# Fitting a minibinder to a Spirosoma receiver protein

The surface this binder covers is a patchwork of helices, a short strand and neighbouring loops, with several tyrosines among its side chains. It belongs to a response regulator receiver protein from Spirosoma. The binder is a 90-residue miniprotein that meets it with its first two helices.

Target sequence: MNDGTKAHSGRTHRGAKILLIDDSPDHCSLIQTVLRESIPDSHLLIASTREQAISQLKSCQDAKESLPRLILLDLYFPLRDDGWQVLQLLKESSSPYRLIPVTVLSYSSQAEDIQTSYDLGATSYIVKPGTFQQWIAYFEALRQYWWQTVSLPI

Starting binder sequence: MNSEEVQLSLLSILVAVAQENRGNRPAIREAHKFVYLMMAEVDGKSPEEIREVLRKHIAEIEREAEKKDPDDRKVLLENASYVRELVERV

Structure prediction before any mutation:
Amino acid sequence: MNDGTKAHSGRTHRGAKILLIDDSPDHCSLIQTVLRESIPDSHLLIASTREQAISQLKSCQDAKESLPRLILLDLYFPLRDDGWQVLQLLKESSSPYRLIPVTVLSYSSQAEDIQTSYDLGATSYIVKPGTFQQWIAYFEALRQYWWQTVSLPI
Amino acid sequence: MNSEEVQLSLLSILVAVAQENRGNRPAIREAHKFVYLMMAEVDGKSPEEIREVLRKHIAEIEREAEKKDPDDRKVLLENASYVRELVERV
Repeated sequence: MNDGTKAHSGRTHRGAKILLIDDSPDHCSLIQTVLRESIPDSHLLIASTREQAISQLKSCQDAKESLPRLILLDLYFPLRDDGWQVLQLLKESSSPYRLIPVTVLSYSSQAEDIQTSYDLGATSYIVKPGTFQQWIAYFEALRQYWWQTVSLPI
Repeated sequence: MNSEEVQLSLLSILVAVAQENRGNRPAIREAHKFVYLMMAEVDGKSPEEIREVLRKHIAEIEREAEKKDPDDRKVLLENASYVRELVERV
């Protein structure tokens, strides 16, 4: 039986913040819908620029609130910063955010892009699937290993 | 199996590896990298092409496992074993 700690472990998942970094309104709307189905107990924060992403993370720190448990980073951030630059910034050794798992989202299936993302500190990489059911399956798997198995903050 | 069905099976492998090896996050992360590479490469391919992709990655996983200490090697070899079972179903 899960005790009150499981409810707190569930509370760690309940209300847990997910930060989506993506400047496409249509893509953000899709991800929001997928998350409601696959990780319904999360709070989605959306940042459409590097500055907004950092501002939201800093706001959590300044308010002494929990940081996001997961960052979803769209790799192609074509109007401002390269998604690589954002990933690098989040994961550099001086970053207070380096322990937050980052899942890269990309249309690229090139092994070099996947390898580069991991070399820069990504925790997972999703090639954007073509069907809603595949999106649900991908995020359900992500939920199972991040929420339940691998990345529970203390 | 078509590529979508294979991709779903690969997601099941991703979960199984993580659940069976809790506490070895670096080895799980490396094993998962191979799973995501396979998921990307099988997309839209025929069953014969899928088998070729999966077998190539099995060989690569096993090569990387030989470089690891026993605890990490176990994680990677379990990953390869699951993918080998999947190949038989494709």

The structures and binding effects described here are computed, so treat them as plausible estimates, not measurements. Each design makes one mutation in the current lead, the best binder so far, and is compared with it. The starting binder is the first lead.

## Helix 2 along the target's strand and adjacent helix

Problem: Relative to the starting binder, would p.Tyr36Ala be expected to raise or lower binding?

Solution: Raise it, most likely, and by a lot. The binder's Tyr36, on helix 2, lies against the target's strand residues Ser124 and Tyr125 and hydrogen-bonds to its Tyr145. Alanine only grazes target Ile114, Tyr118 and Tyr125. Elsewhere, binder Ile28 and Lys33 settle against target Tyr145 and Gln115 respectively, while binder Leu11 leaves target Ala137. The large ring may have kept the helix from seating well. This design becomes the current lead.

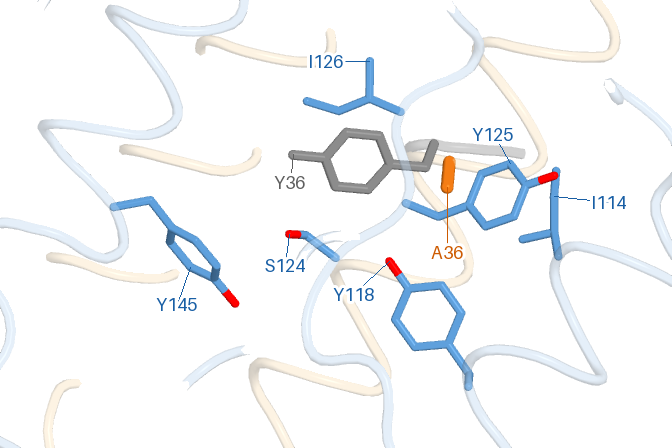
Binder p.Tyr36Ala, with the old side chain in gray, the new one in orange, and target residues including Ile114, Tyr118, Tyr125 and Tyr145 in blue. In every panel, a dashed line is a polar contact in that particular model; the text goes by what most predictions agree on, which may be fewer bonds.

Problem: How is p.Leu37Met predicted to alter the interaction with the target?

Solution: The predicted interaction is diminished. Leu37, next along binder helix 2, rests on target Ala111 and Ile114. Methionine trades Ala111 for Gln115, and binder Arg22 gains a hydrogen bond to the backbone of target Gln148. Compact, branched leucine probably suits this small hydrophobic patch better, and it stays.

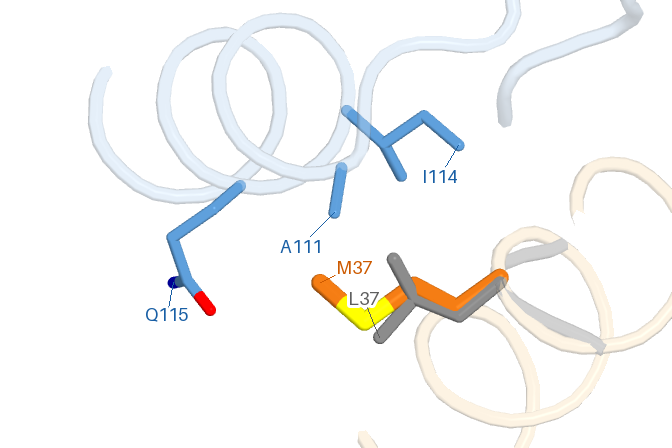
Binder p.Leu37Met beside target Ala111, Ile114 and Gln115.

Problem: Does p.Arg29Met improve the modelled fit at the interface?

Solution: Yes, predicted binding improves. Arg29 on binder helix 2 hydrogen-bonds to the target backbone at Tyr118 and Ala122 and touches Gly121 and Thr123. Methionine keeps only the Thr123 contact. Binder Arg25 gains a hydrogen bond to the backbone of target Leu99, while binder Ile28 leaves target Tyr145. Arginine's bonds may not repay the cost of stripping water from its charge. The current lead now carries p.Arg29Met/p.Tyr36Ala.

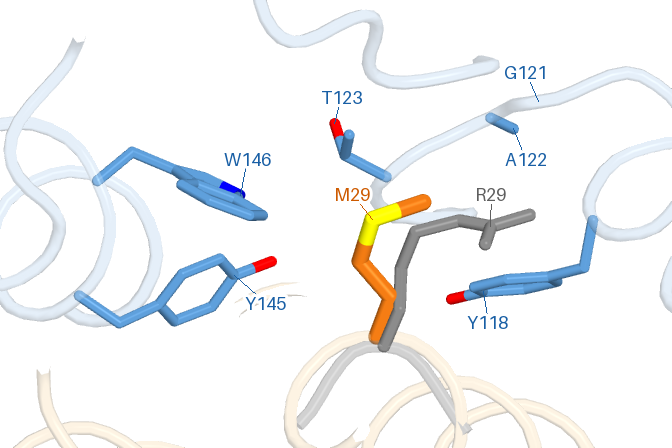
Binder p.Arg29Met with target Tyr118, Gly121, Ala122 and Thr123.

## The rim near target Thr149 and Gln115

Problem: Would ordering p.Gln19Leu be expected to give me a better binder than the current lead?

Solution: No, the prediction is a much worse binder. Gln19 on binder helix 1 has no steady partner, whereas leucine reaches target Thr149. Binder Ile28 and His32 also gain contacts, but binder Lys33 loses both its hydrogen bond and its packing with target Gln115. The added hydrophobic contact may shift the binder at the expense of that distant pairing.

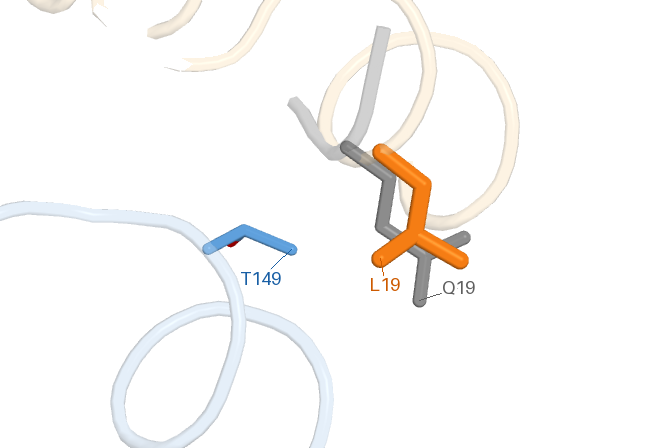
Binder p.Gln19Leu next to target Thr149.

Problem: Hypothetically, would p.Lys33Leu make this binder worse or better at binding?

Solution: Far worse, by prediction. Lys33 on binder helix 2 lies along target Gln115 and Tyr118 and hydrogen-bonds to the glutamine. Leucine touches both residues but cannot make that bond, which suggests that lysine's polar tip matters.

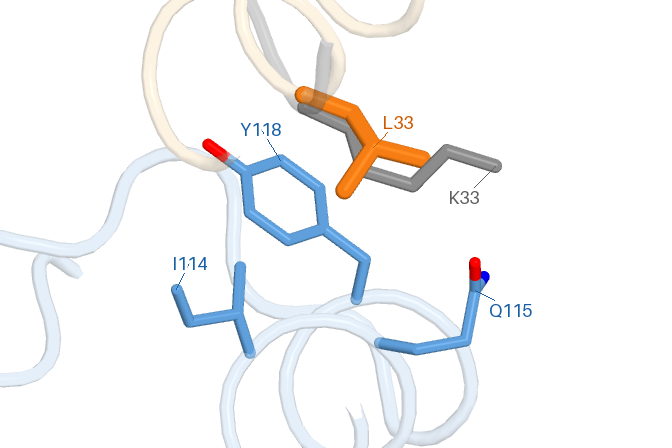
Binder p.Lys33Leu with target Ile114, Gln115 and Tyr118.

Problem: Should p.Lys33Arg raise or lower binding relative to the current lead?

Solution: It is expected to lower it sharply. Arginine keeps the positive charge and the contact with target Tyr118 but loses target Gln115 altogether. Binder Arg25 also loses its bond to target Leu99. Charge alone seems insufficient, perhaps because arginine's broad, flat tip cannot sit where lysine's amine does.

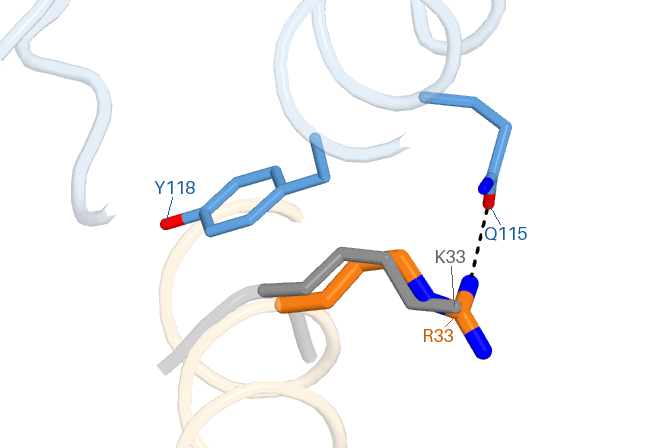
Binder p.Lys33Arg with target Gln115 and Tyr118.

## The start of helix 2 and the target's loops

Problem: What does p.Met29Leu do to the modelled interaction?

Solution: It greatly weakens it in the prediction. Like the binder's Met29, leucine touches target Thr123, and it adds target Trp146. The contacts alone don't explain the drop, though a slender, flexible side chain may fit here more easily than a branched one.

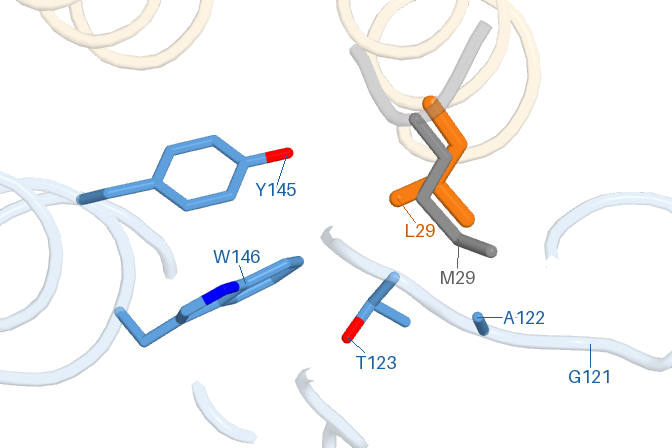
Binder p.Met29Leu near target Thr123, Tyr145 and Trp146.

Problem: Does p.Arg25Tyr make the two surfaces more complementary?

Solution: No, computed binding worsens greatly. Arg25, early in binder helix 2, hydrogen-bonds to the backbone of target Leu99, despite lying near the like charge of target Lys91. Tyrosine instead leans on target Thr149 and Leu152. The backbone bond is apparently worth more than the new packing and the relief from repulsion.

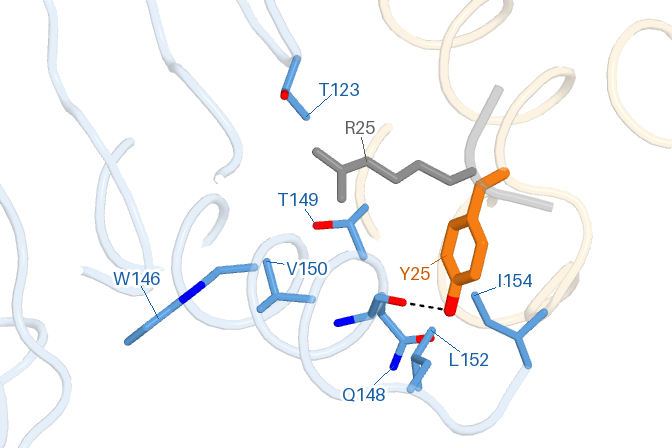
Binder p.Arg25Tyr with target Thr149, Val150 and Leu152.

## The middle of the interface, from target Tyr138 to Tyr118

Problem: If I order p.Met39Tyr, should I expect a better binder?

Solution: No, expect a far worse one. Both side chains reach target Tyr138 from binder helix 2, but tyrosine rearranges contacts elsewhere. Binder Leu11 slides from target Ala141 to Ala137, and although binder Arg25 and Ile28 gain packing, the hydrogen bonds to target Leu99 and Gln115 vanish. The rigid ring plausibly nudges the whole binder out of position.

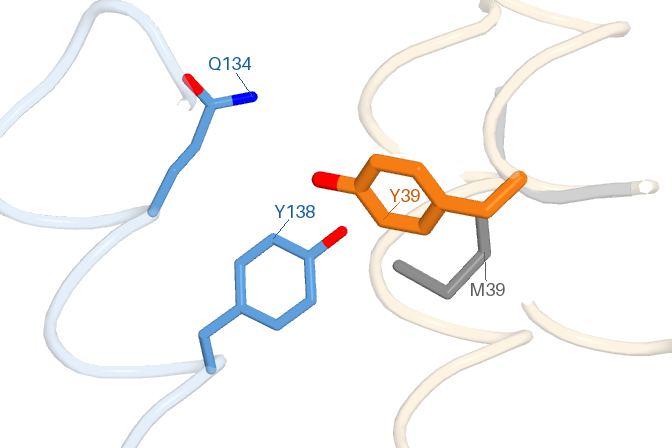
Binder p.Met39Tyr beside target Gln134 and Tyr138.

Problem: Would binding hypothetically be better or worse with p.Lys33Val?

Solution: Much worse, according to the prediction. The binder can no longer be placed reliably on the target, so there are no new contacts to read. Valine is short and nonpolar, cannot replace lysine's hydrogen bond to target Gln115, and is generally a poor helix former. Any of these could contribute.

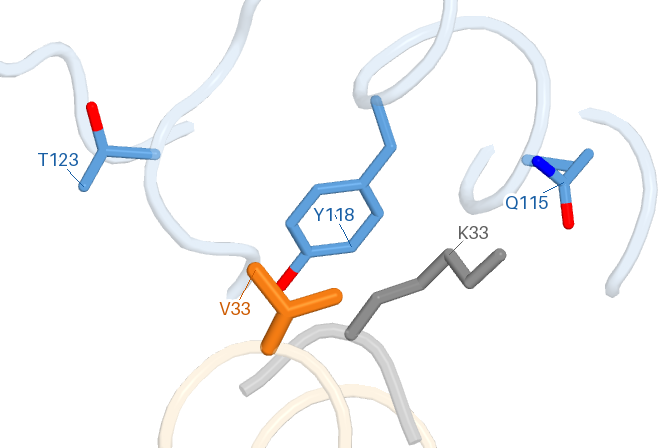
Binder p.Lys33Val with target Gln115, Tyr118 and Thr123.

Problem: Against the current lead, is p.Ala36Gln likely to raise or lower binding?

Solution: It lowers predicted binding substantially. The binder's Ala36 just brushes target Ile114, Tyr118 and Tyr125, and with glutamine there the arrangement of the complex becomes uncertain. A longer polar side chain probably lacks room beneath the helix.

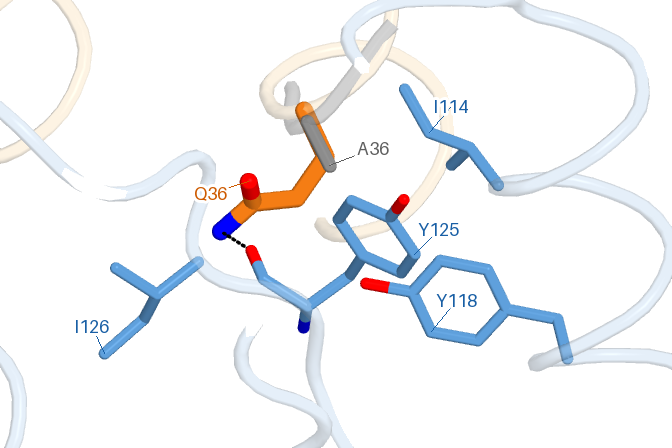
Binder p.Ala36Gln among target Ile114, Tyr118, Tyr125 and Ile126.

## Helix 1 against the target's helix

Problem: How does p.Leu11Val change the computed interaction?

Solution: The computed interaction is greatly diminished. Leu11 on binder helix 1 nestles against target Tyr138 and Ala141. Valine keeps both partners, and binder His32 gains a hydrogen bond to target Tyr145, so no lost contact accounts for the result. Valine's shorter reach or weaker preference for helices may be responsible.

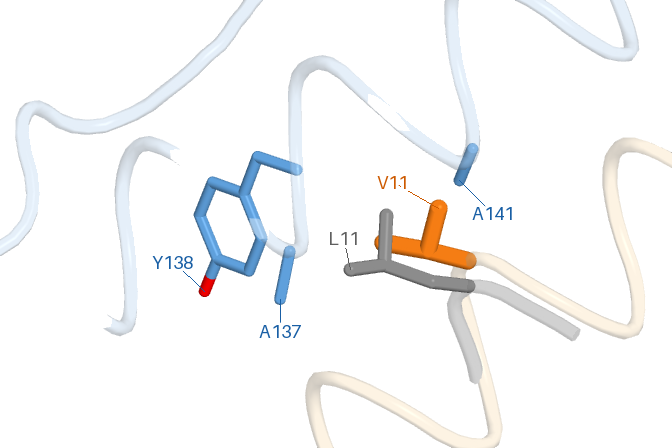
Binder p.Leu11Val with target Ala137, Tyr138 and Ala141.

Problem: Does p.Ala18Tyr improve complementarity with the target?

Solution: No, predicted binding becomes far worse. Ala18 on binder helix 1 sits against target Tyr145. Tyrosine reaches target Gln148 and Thr149 instead, and binder Arg25 loses its bond to target Leu99. The ring is probably too large for the space that alanine's methyl group fills.

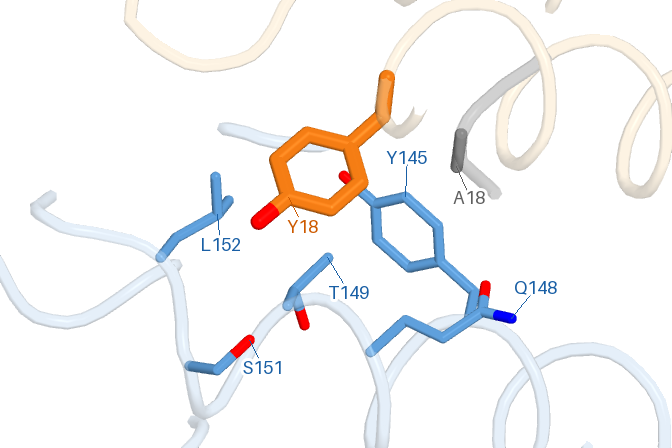
Binder p.Ala18Tyr near target Tyr145, Gln148 and Thr149.

## The polar edges of both helices

Problem: Would an order for p.Lys33Met likely bring me a better binder?

Solution: No, it is predicted to be worse. Methionine preserves the binder's packing against target Gln115 and Tyr118 but not the hydrogen bond. The penalty is milder than with leucine, arginine or valine, possibly because methionine best mimics lysine's slim, unbranched shape.

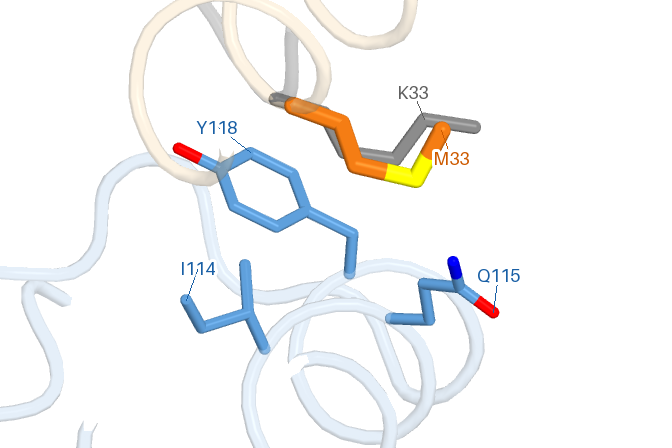
Binder p.Lys33Met with target Ile114, Gln115 and Tyr118.

Problem: In principle, would p.Gln19Asn make binding worse or better?

Solution: Worse, as modelled. Neither glutamine nor the shorter asparagine holds a lasting target contact at this binder position, so the contacts offer no explanation. Asparagine's lower tendency to form helices is one possibility.

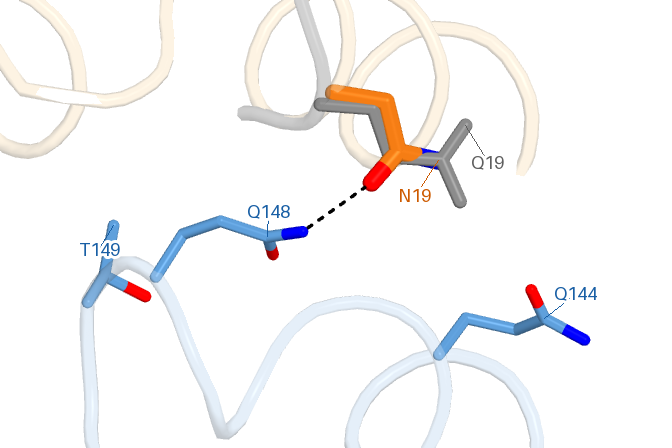
Binder p.Gln19Asn near target Gln144, Gln148 and Thr149.

## Around target Tyr118 and Tyr145

Problem: Would p.Ala36Tyr be expected to raise or lower the current lead's binding?

Solution: Lower it, most likely, and steeply. This restores the binder's starting tyrosine, now alongside Met29. Alanine's light touch on target Ile114, Tyr118 and Tyr125 gives way to a complex with no dependable geometry. Together with the glutamine result, this suggests that the position needs to stay small.

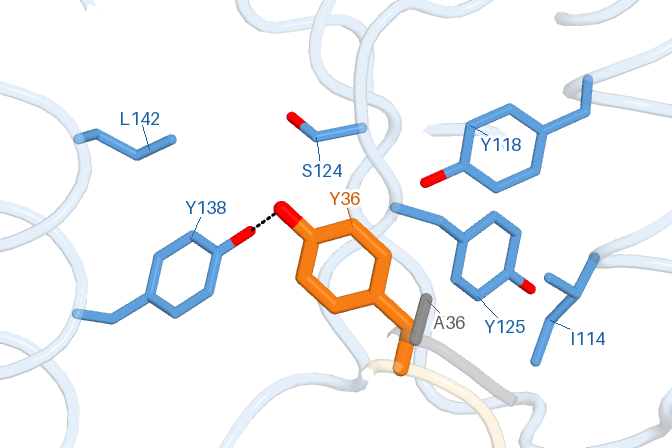
Binder p.Ala36Tyr among target Ile114, Tyr118, Ser124 and Tyr125.

Problem: What effect should p.Ala18Arg have on the interaction?

Solution: The modelled interaction is much weaker. Arginine still touches target Tyr145, and binder His32 gains contact with target Tyr118 and a hydrogen bond to the backbone of target Thr123. However, binder Arg25 loses its bond to target Leu99, as it does with p.Ala18Tyr. Bulk here seems to disturb the neighbouring contacts.

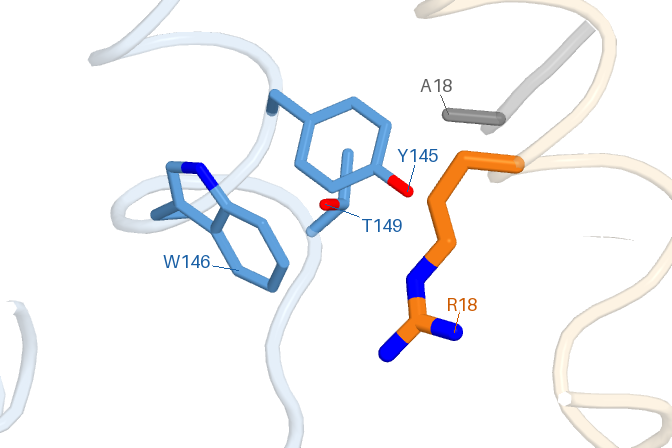
Binder p.Ala18Arg with target Tyr145, Trp146 and Thr149.

Problem: Does p.His32Ser improve the fit between binder and target?

Solution: Yes, binding is predicted to improve. His32 on binder helix 2 rests against target Tyr145 and hydrogen-bonds through its backbone to target Tyr118. Serine keeps that bond, sits against Tyr118, and adds side-chain hydrogen bonds to it and to the backbone of target Thr123. Binder Ile28 takes over the Tyr145 contact, and binder Leu8 meets target Tyr138. A small hydroxyl side chain plausibly satisfies these polar groups while letting the helices settle closer. The mutation is kept.

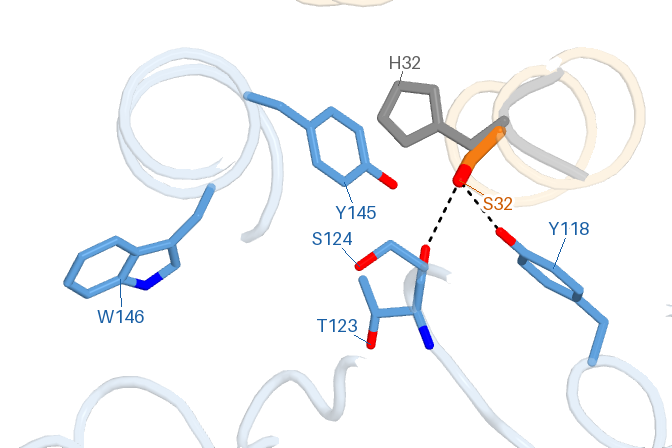
Binder p.His32Ser with target Tyr118, Thr123, Ser124 and Tyr145.

## The whole interface

The best design overall is p.Arg29Met/p.His32Ser/p.Tyr36Ala. It is predicted to bind far better than the starting binder, and its interface is modelled with confidence.

Final binder sequence: MNSEEVQLSLLSILVAVAQENRGNRPAIMEASKFVALMMAEVDGKSPEEIREVLRKHIAEIEREAEKKDPDDRKVLLENASYVRELVERV

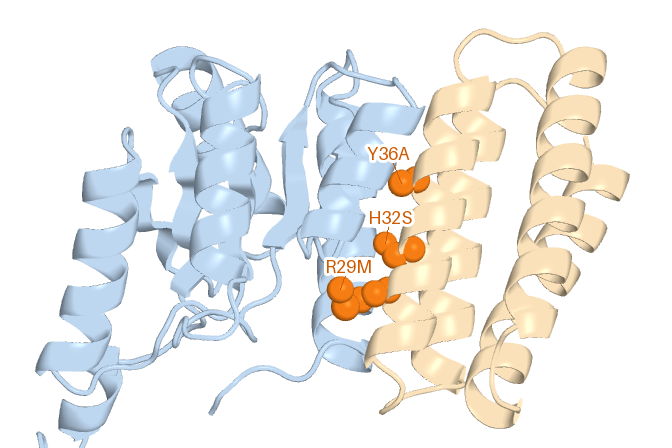
The final complex, with the target in pale blue, the binder in pale orange, and the side chains of p.Arg29Met/p.His32Ser/p.Tyr36Ala as orange spheres.

The predictions favor small side chains where the binder passes target Tyr118 and Tyr145: alanine at binder positions 18 and 36, and serine at 32 to hydrogen-bond with the target's Tyr118 and Thr123 backbone.

Around these, they favor hydrophobic side chains of moderate size. On binder helix 1, Leu8, Leu11, Leu14 and Val15 follow the target helix from Tyr138 to Tyr145. On binder helix 2, Ile28, Met29, Leu37 and Met39 cover target Tyr145, Thr123, Ile114 and Tyr138 respectively. Shape appears to matter, since methionine beats leucine at position 29 while the reverse holds at 37.

At the edges, the predictions favor the binder's long polar residues. Arg25 bonds to the backbone of target Leu99, and Gln19 touches target Gln148 in the final complex. Lys33 beats every replacement tried, although it ends up resting on target Tyr118 without its bond to Gln115, so that bond may not be its whole contribution.

The predictions argue against bulk at binder positions 18 and 36, tyrosine at 25 or 39, and valine at 11 or 33. They favor a binder whose helices seat comfortably as a whole, even when an individual side chain gives up contacts to allow it.